# Editing a nanobody against an NYN domain-containing protein

The target is an NYN domain-containing protein from Camelimonas fluminis: MTPPERVALFIDGPNFHGTARSLNISVDYAKLRDFFSRDATMVRAYFYTALRDNEDDPVRPLVDWMAYNHYRVVSKIAKEYEAHFGGRRLKGNMDVEIAVDALDISPHIDHLILFTGDGDFRRLIEAVQDKGRRVTVGTP

The starting nanobody, numbered sequentially rather than by an antibody scheme: QVQLQESGGGLVQAGGSLRLSCAASGSIFINDLMTWYRQAPGKQREWVATMVLPGGARYASSVEGRFTLSRDNAKNTVYLQMNSLKPEDTAVYYCNLGDLTTEYWGQGTQVTVSS

The two are predicted to dock like this:
């Protein structure tokens, strides 16, 4: 009897959300995690996001929900902003954090699933594949 | 490009109700975070409520059970129904629309609750 495939899920929160918004596609993060868990062992599901440096950050209620729903949330405090059409946008990304975690977990999984909207992860994908792991790049 | 307009504030007696509206220019994406904050004179801005996915809401403990979020996608509008109002609910109420990195603020609407 072959044991279930071991998988890790990586969601680049801002890029994934931005892509879903541009495509007008609703995202249910609990169903997304469950979809990849049905015929595999989910070793870890990561969710990456930046946070503002105050306690009234509107993203914090979502982060709390994600953690309660079996995501490992990886966050960092954004320090820079830029103007964005009557509002503001946090500067920076989580590409380094994703790459480090993906390389760190890769010996413990068979399949790496990466959801991002605009990251350049070619080198990471090649490195994981060179270790004999499958990589799937998804979009919403 | 997104602009938010709050409305529905005013003067109301304690125990009364008000419904605040936040209308957005253009379509509100269903996964966007819609948040209400309030600020009383001389105090720090305080989180009141956030609509989170999928269709859930989170409330500050000071308002839970009395305030309810809802949305009307056809009108691109989010509502805050405020019941059983207390003098300590007196504040300017602000609407915030954002995704995980981008946010927009409305100009605020005054709510005054008299004894």

Every structure and binding effect described here is a computational prediction, not a measurement.

## 1. F29W/T101Y

F29W/T101Y is predicted to weaken binding greatly. In the reference, currently the starting design, CDR1's Phe29 rests against target His17, Ala20, Arg21, Asn24 and Ile25. CDR3's Thr101 touches target Pro14 and pairs its backbone with target Leu90. Either larger ring might crowd its site, but the variant has no reliable pose to inspect.

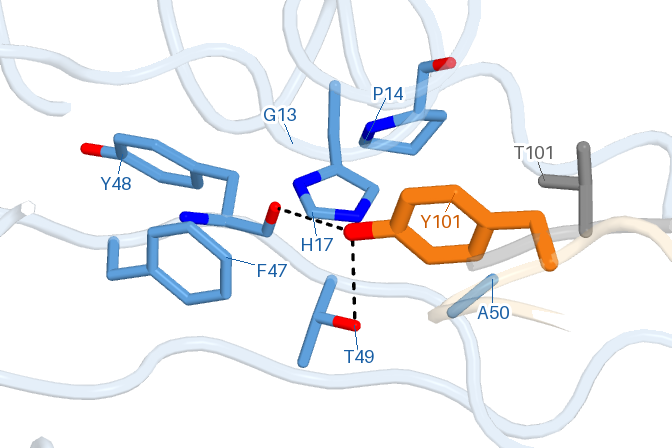
T101Y near target Pro14, His17 and Phe47, with the old side chain gray, the new one orange and target residues blue. Here and below, any dashes link polar atoms that lie close in one sampled model; the text follows the consensus of the predictions, so the two can differ.

## 2. G98F/T102P

The predicted effect of G98F/T102P is strongly negative. Within CDR3, Gly98 has no lasting contact and Thr102 touches target His84. The variant cannot be placed confidently. Proline may distort a stretch whose neighbors form backbone hydrogen bonds with the target, though the phenylalanine could also contribute.

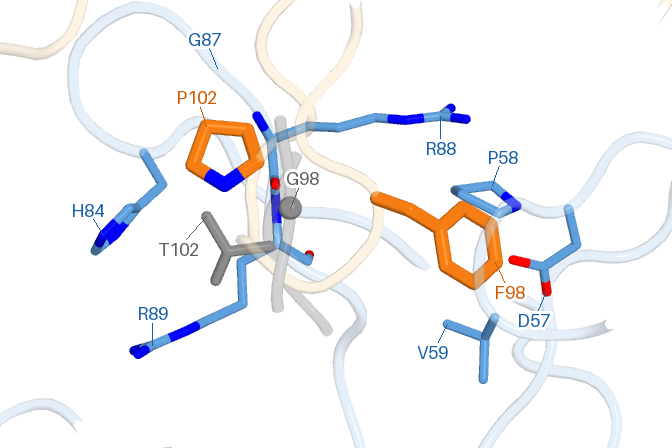
G98F/T102P overlaid on the reference pose, near target Pro58, Val59 and His84.

## 3. F29Q/D99N

F29Q/D99N also has a large negative predicted effect, and its binding geometry is uncertain. The binder gives up the Phe29 ring and the charge of CDR3's Asp99, which sits against target His17. Either aromatic packing or an acid near the helix carrying target Arg21 may matter.

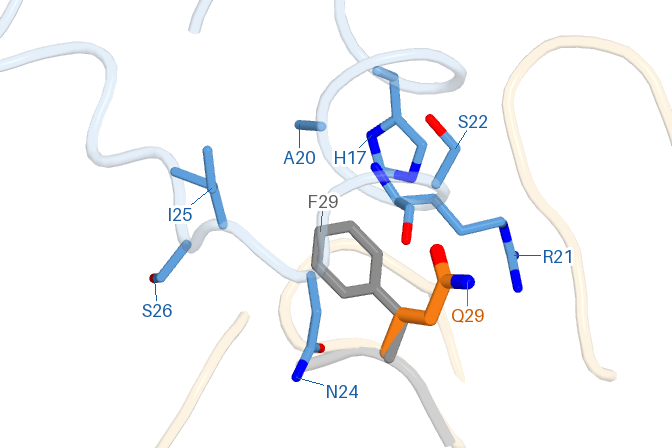
F29Q overlaid on the reference pose, near target His17, Ala20 and Arg21.

## 4. T101I/E103Q

T101I/E103Q is predicted to strengthen binding, and becomes the reference. In CDR3, Ile101 keeps threonine's contacts with target Pro14 and Leu90, reaches target Arg89, and hydrogen-bonds through its backbone to target Arg52. Gln103 gives up glutamate's salt bridges to target Arg52 and Arg88, but preserves the backbone pairing with Arg88 and lies against target Arg52 and Pro58.

Isoleucine retains threonine's branched shape while adding nonpolar surface. Improved packing may outweigh the lost charge pairs, although neither edit is tested alone.

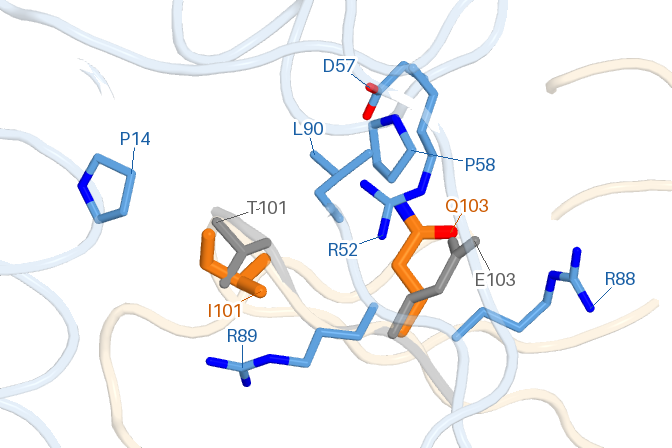
T101I/E103Q among target Pro14, Arg52, Arg88 and Arg89.

## 5. F29L/L33M

For F29L/L33M, the predicted effect is negative. Binder Leu29 touches only target Arg21 and Asn24, covering less of the helix than phenylalanine. Met33, also in CDR1, stays on target Val59 and trades target Pro58 for Leu62. Reduced coverage at position 29 is a plausible cause, but the methionine may share responsibility.

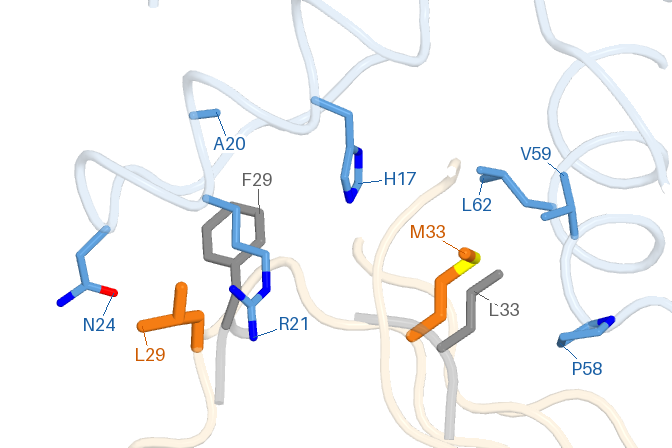
F29L/L33M with target Arg21, Asn24, Val59 and Leu62.

## 6. N31G/L33I

N31G/L33I is predicted to weaken binding. CDR1's Asn31 hydrogen-bonds to the backbone of target Val27, whereas glycine merely grazes the surface. Binder Ile33 keeps leucine's contacts and adds target Leu62, and binder Asp99 gains a salt bridge to target Arg21. However, binder Phe29 loses much of its packing, suggesting that the asparagine helps seat the loop.

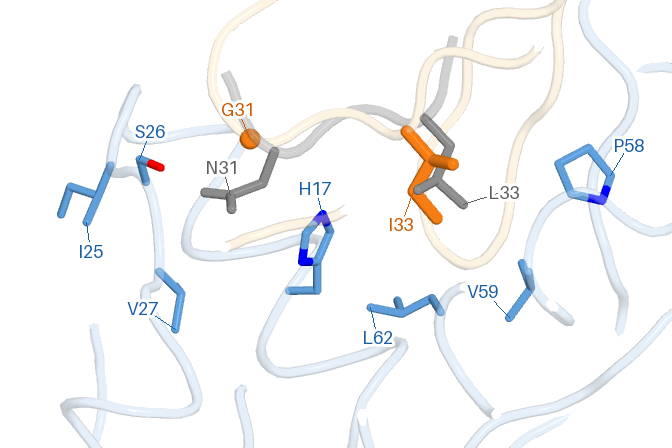
N31G/L33I near target Ser26, Val27, Val59 and Leu62.

## 7. S27N/T35D

A large loss of binding is predicted for S27N/T35D, with no dependable pose. In the reference CDR1, the Ser27 backbone hydrogen-bonds to target Arg21, and Thr35 touches target Pro58. Aspartate may be costly to bury against that proline, close to the acidic target Asp56 and Asp57.

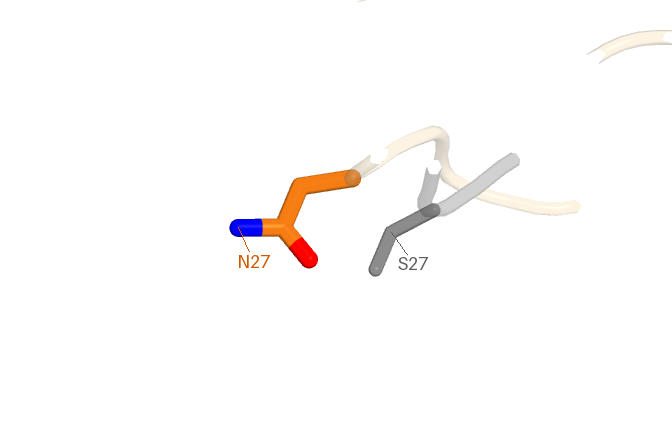
S27N overlaid on the reference pose, with no target residue close enough to draw.

## 8. G55L/G98Y

G55L/G98Y is predicted to strengthen binding greatly, and both edits carry forward. In CDR2, Leu55 settles against target Trp65, which glycine only brushed. In CDR3, Tyr98 turns a position without steady contact into one that meets target Arg52, Pro58 and Val59. Hydrogen bonds also appear from binder Asp32 to target His17 and from binder Gln103 to target Glu80.

Both side chains seem to fill unused space. Since an aromatic ring fits at binder position 98, the proline becomes the likelier problem in trial 2.

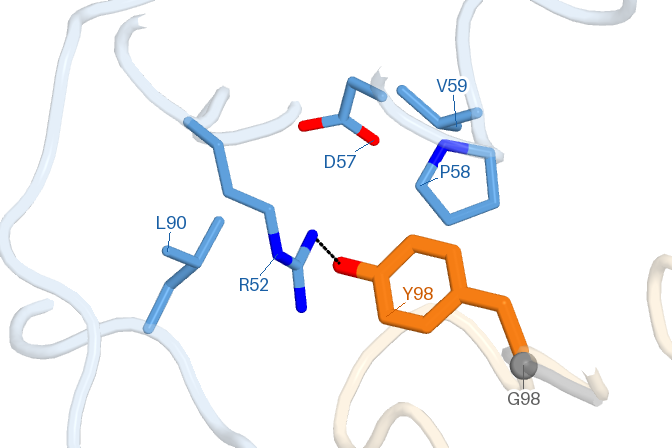
G98Y beside target Arg52, Pro58 and Val59.

## 9. I101G/T102K

With I101G/T102K, the predicted effect is strongly negative and the pose is unresolved. Binder Ile101 had covered target Pro14 and Arg89, while binder Thr102 had touched target Gly87 and hydrogen-bonded to Arg89. Glycine removes packing surface, and lysine brings positive charge toward an arginine. Either could unsettle CDR3.

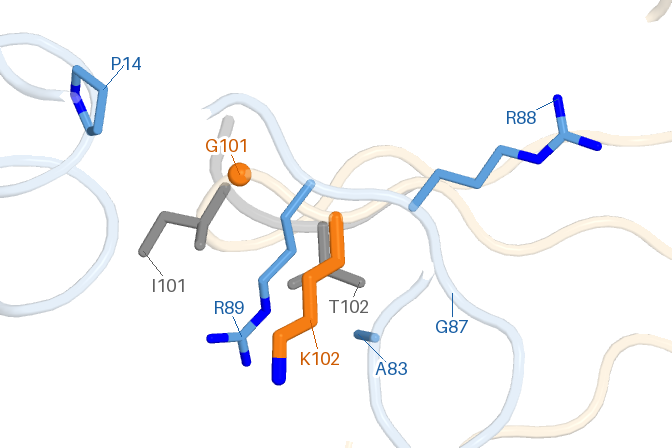
I101G/T102K overlaid on the reference pose, near target Pro14, Gly87 and Arg89.

## 10. I30F/N31I

I30F/N31I is predicted to weaken binding sharply. In CDR1, Phe30 fails to keep isoleucine's contact with target Ser26. Ile31 loses the hydrogen bond to the target Val27 backbone and only skims target Arg21. Binder Phe29 again sheds contacts, much as in trial 6, which supports an anchoring role for Asn31.

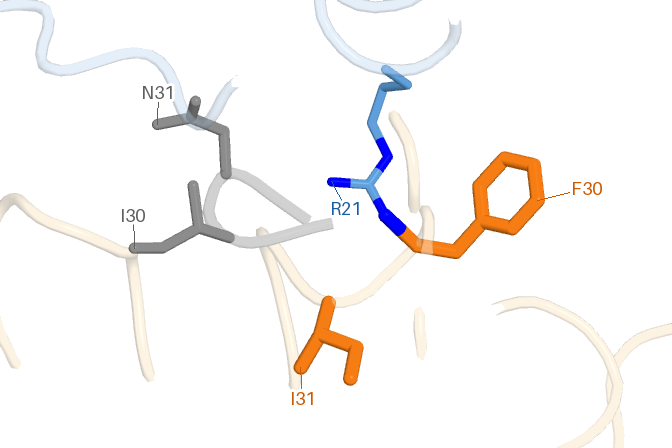
I30F/N31I near target Arg21, with the old binder overlaid on the new pose.

## 11. F29L/L55D

F29L/L55D has a strongly negative predicted effect. Binder Leu29 retains only target Arg21 from phenylalanine's broad footprint, and binder Asp55 leaves target Trp65. A new salt bridge between binder Arg58 and target Asp64 does not compensate. A short, charged side chain is probably a poor partner for the tryptophan ring.

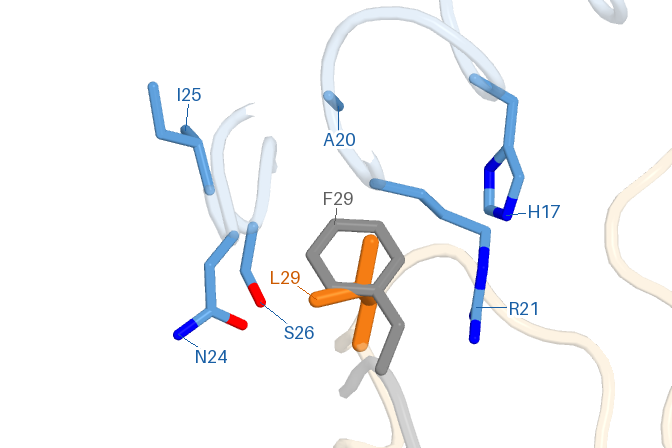
F29L near target His17, Ala20, Arg21 and Ile25.

## 12. I30Y/P54N

The predicted effect of I30Y/P54N is roughly neutral, so the reference stays. Binder Tyr30 loses target Ser26, and CDR2's Asn54 only brushes the target loop where proline touched Asp28. New contacts from binder Leu53 to target Tyr29 and Leu62 may offset these losses. Tolerance of a ring at binder position 30 points further toward N31I as the problem in trial 10.

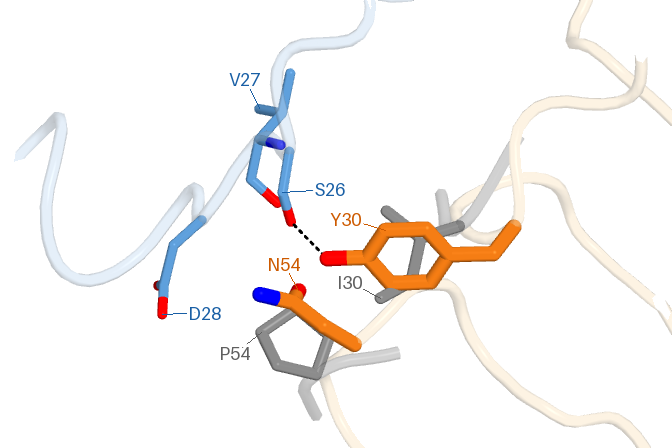
I30Y/P54N beside target Ser26, Val27 and Asp28.

## 13. D32T/Q103Y

D32T/Q103Y is predicted to weaken binding severely, and yields no trustworthy pose. CDR1's Asp32 had a salt bridge to target Arg21 and a hydrogen bond to target His17. Binder Gln103 had fitted against target Arg52 and Pro58 while bonding to target Glu80 and Arg88. Threonine cannot supply the charge, and tyrosine may be too bulky.

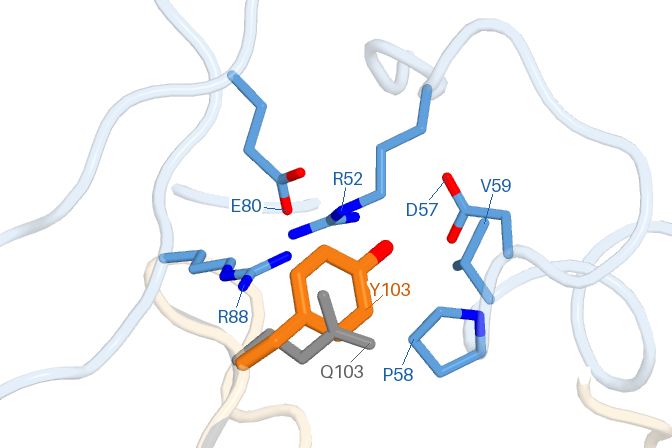
Q103Y overlaid on the reference pose, near target Arg52, Glu80 and Arg88.

## 14. F29S/L55G

The predicted effect is negative for F29S/L55G. Binder Ser29 reaches only target Arg21, and Gly55 makes just a glancing contact with target Trp65. Binder Val52 and Pro54 now touch that tryptophan, perhaps softening the loss. The smaller penalty than in trial 11 suggests that a charge at binder position 55 costs more than having no side chain, although position 29 differs too.

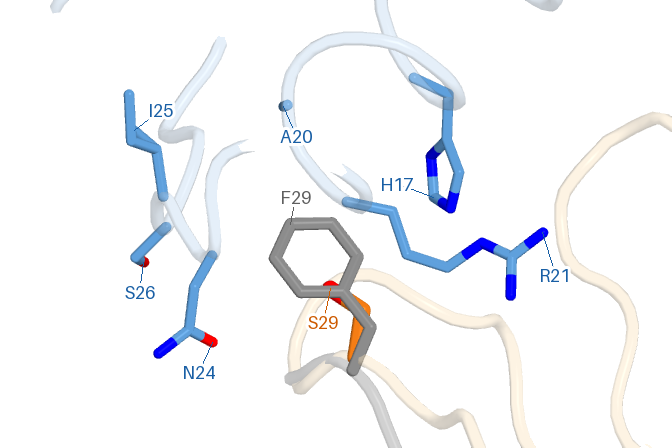
F29S near target His17, Ala20 and Arg21.

## 15. V52Y/R58Y

V52Y/R58Y has a positive predicted effect and becomes the reference. Both edits are in CDR2. Where valine touched target Leu62, Tyr52 also reaches target His17 and Tyr29 and hydrogen-bonds to the target Val27 backbone. Tyr58 keeps arginine's contact with target Pro61 and adds target Trp65.

The rings plausibly suit this largely nonpolar surface, with a hydroxyl available for exposed backbone. The gain comes even though binder Phe29 loses much of its footprint.

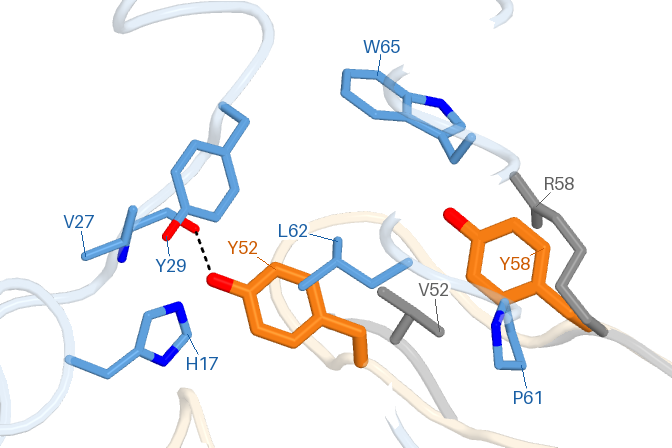
V52Y/R58Y among target His17, Val27, Tyr29, Pro61 and Trp65.

## 16. N96M/I101W

N96M/I101W is predicted to weaken binding substantially, leaving no credible pose. In CDR3, Asn96 had only grazed target Pro58, while Ile101 lay against target Pro14 and Arg89. Together with trial 1, this hints that large rings do not fit at binder position 101, though each came with another edit.

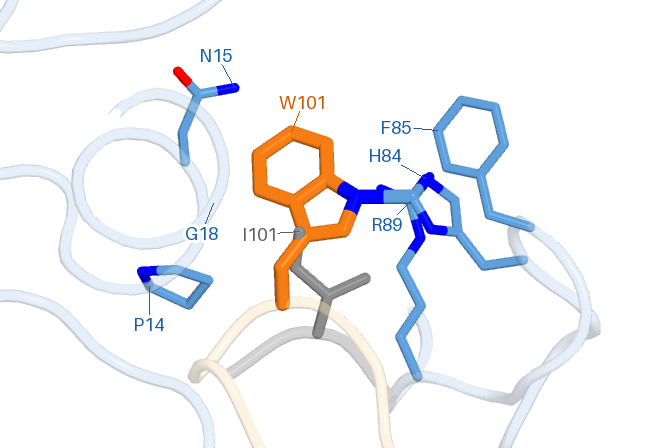
I101W near target Pro14, Phe85 and Arg89.

## 17. D32A/T102I

For D32A/T102I, the predicted effect is large and negative. Binder Ala32 loses the salt bridge to target Arg21. Binder Ile102 still touches target Gly87, but loses threonine's packing and hydrogen bond with target Arg89. Both edits remove polar partners from arginines, which probably explains the drop.

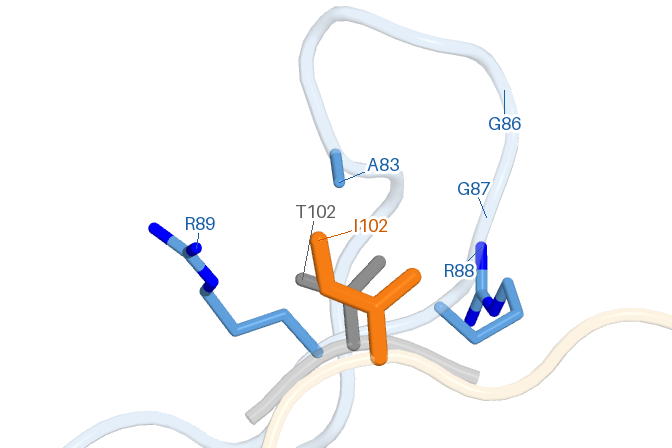
T102I beside target Gly87, Arg88 and Arg89.

## 18. Y52V/Y98K

Y52V/Y98K is predicted to weaken binding greatly, and the complex becomes uncertain. Valine gives up binder Tyr52's reach toward target His17, Val27 and Tyr29. Lysine replaces the Tyr98 ring beside target Arg52, Pro58 and Val59. Earlier references held a pose with Val52, so positive charge next to the target arginine is the stronger suspect.

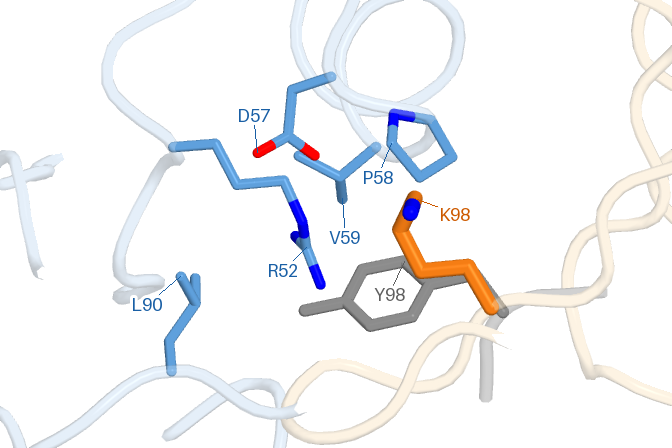
Y98K overlaid on the reference pose, near target Arg52, Pro58 and Val59.

## What the predictions favor

The best design comes from trial 15 and is predicted to bind far more strongly than the start, with a confidently modelled interface. It carries V52Y/G55L/R58Y/G98Y/T101I/E103Q.

Its sequence is: QVQLQESGGGLVQAGGSLRLSCAASGSIFINDLMTWYRQAPGKQREWVATMYLPLGAYYASSVEGRFTLSRDNAKNTVYLQMNSLKPEDTAVYYCNLYDLITQYWGQGTQVTVSS

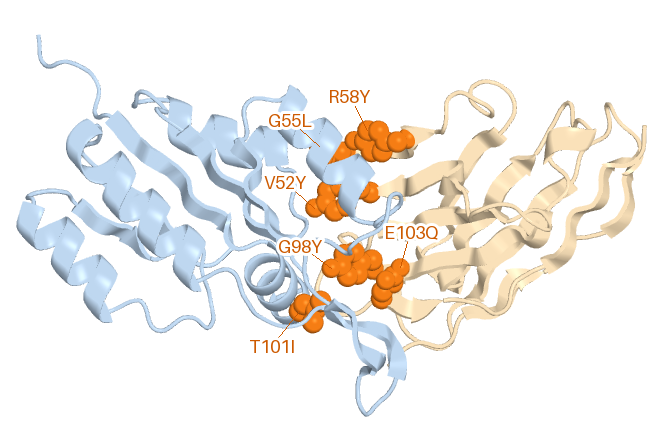
The final complex, with the target pale blue, the binder pale orange and side chains changed from the start as orange spheres.

The predictions favor broad packing over the target surface from Pro58 to Trp65, supplied by binder Tyr52, Leu55, Tyr58 and Tyr98. Along the target's Gly87 to Leu90 strand, they favor a branched hydrophobe at binder position 101, a small hydrogen-bonding residue at 102, and glutamine at 103 with its backbone pairing intact.

In CDR1, they favor Asn31 for the target Val27 backbone and Asp32 for target Arg21. Phe29 is worth keeping, since every variant replacing it fares worse, although its final contact is limited to target Arg21. Framework Tyr37 and Arg45 engage target Asp56 but are never varied. Binder positions 30 and 54 appear more tolerant.

The choices to avoid are acids at binder positions 35 and 55, lysine at 98 or 102, glycine or large rings at 101, proline at 102, and loss of the polar groups at 31, 32 and 102. Because all edits come in pairs, each single-position preference remains an inference.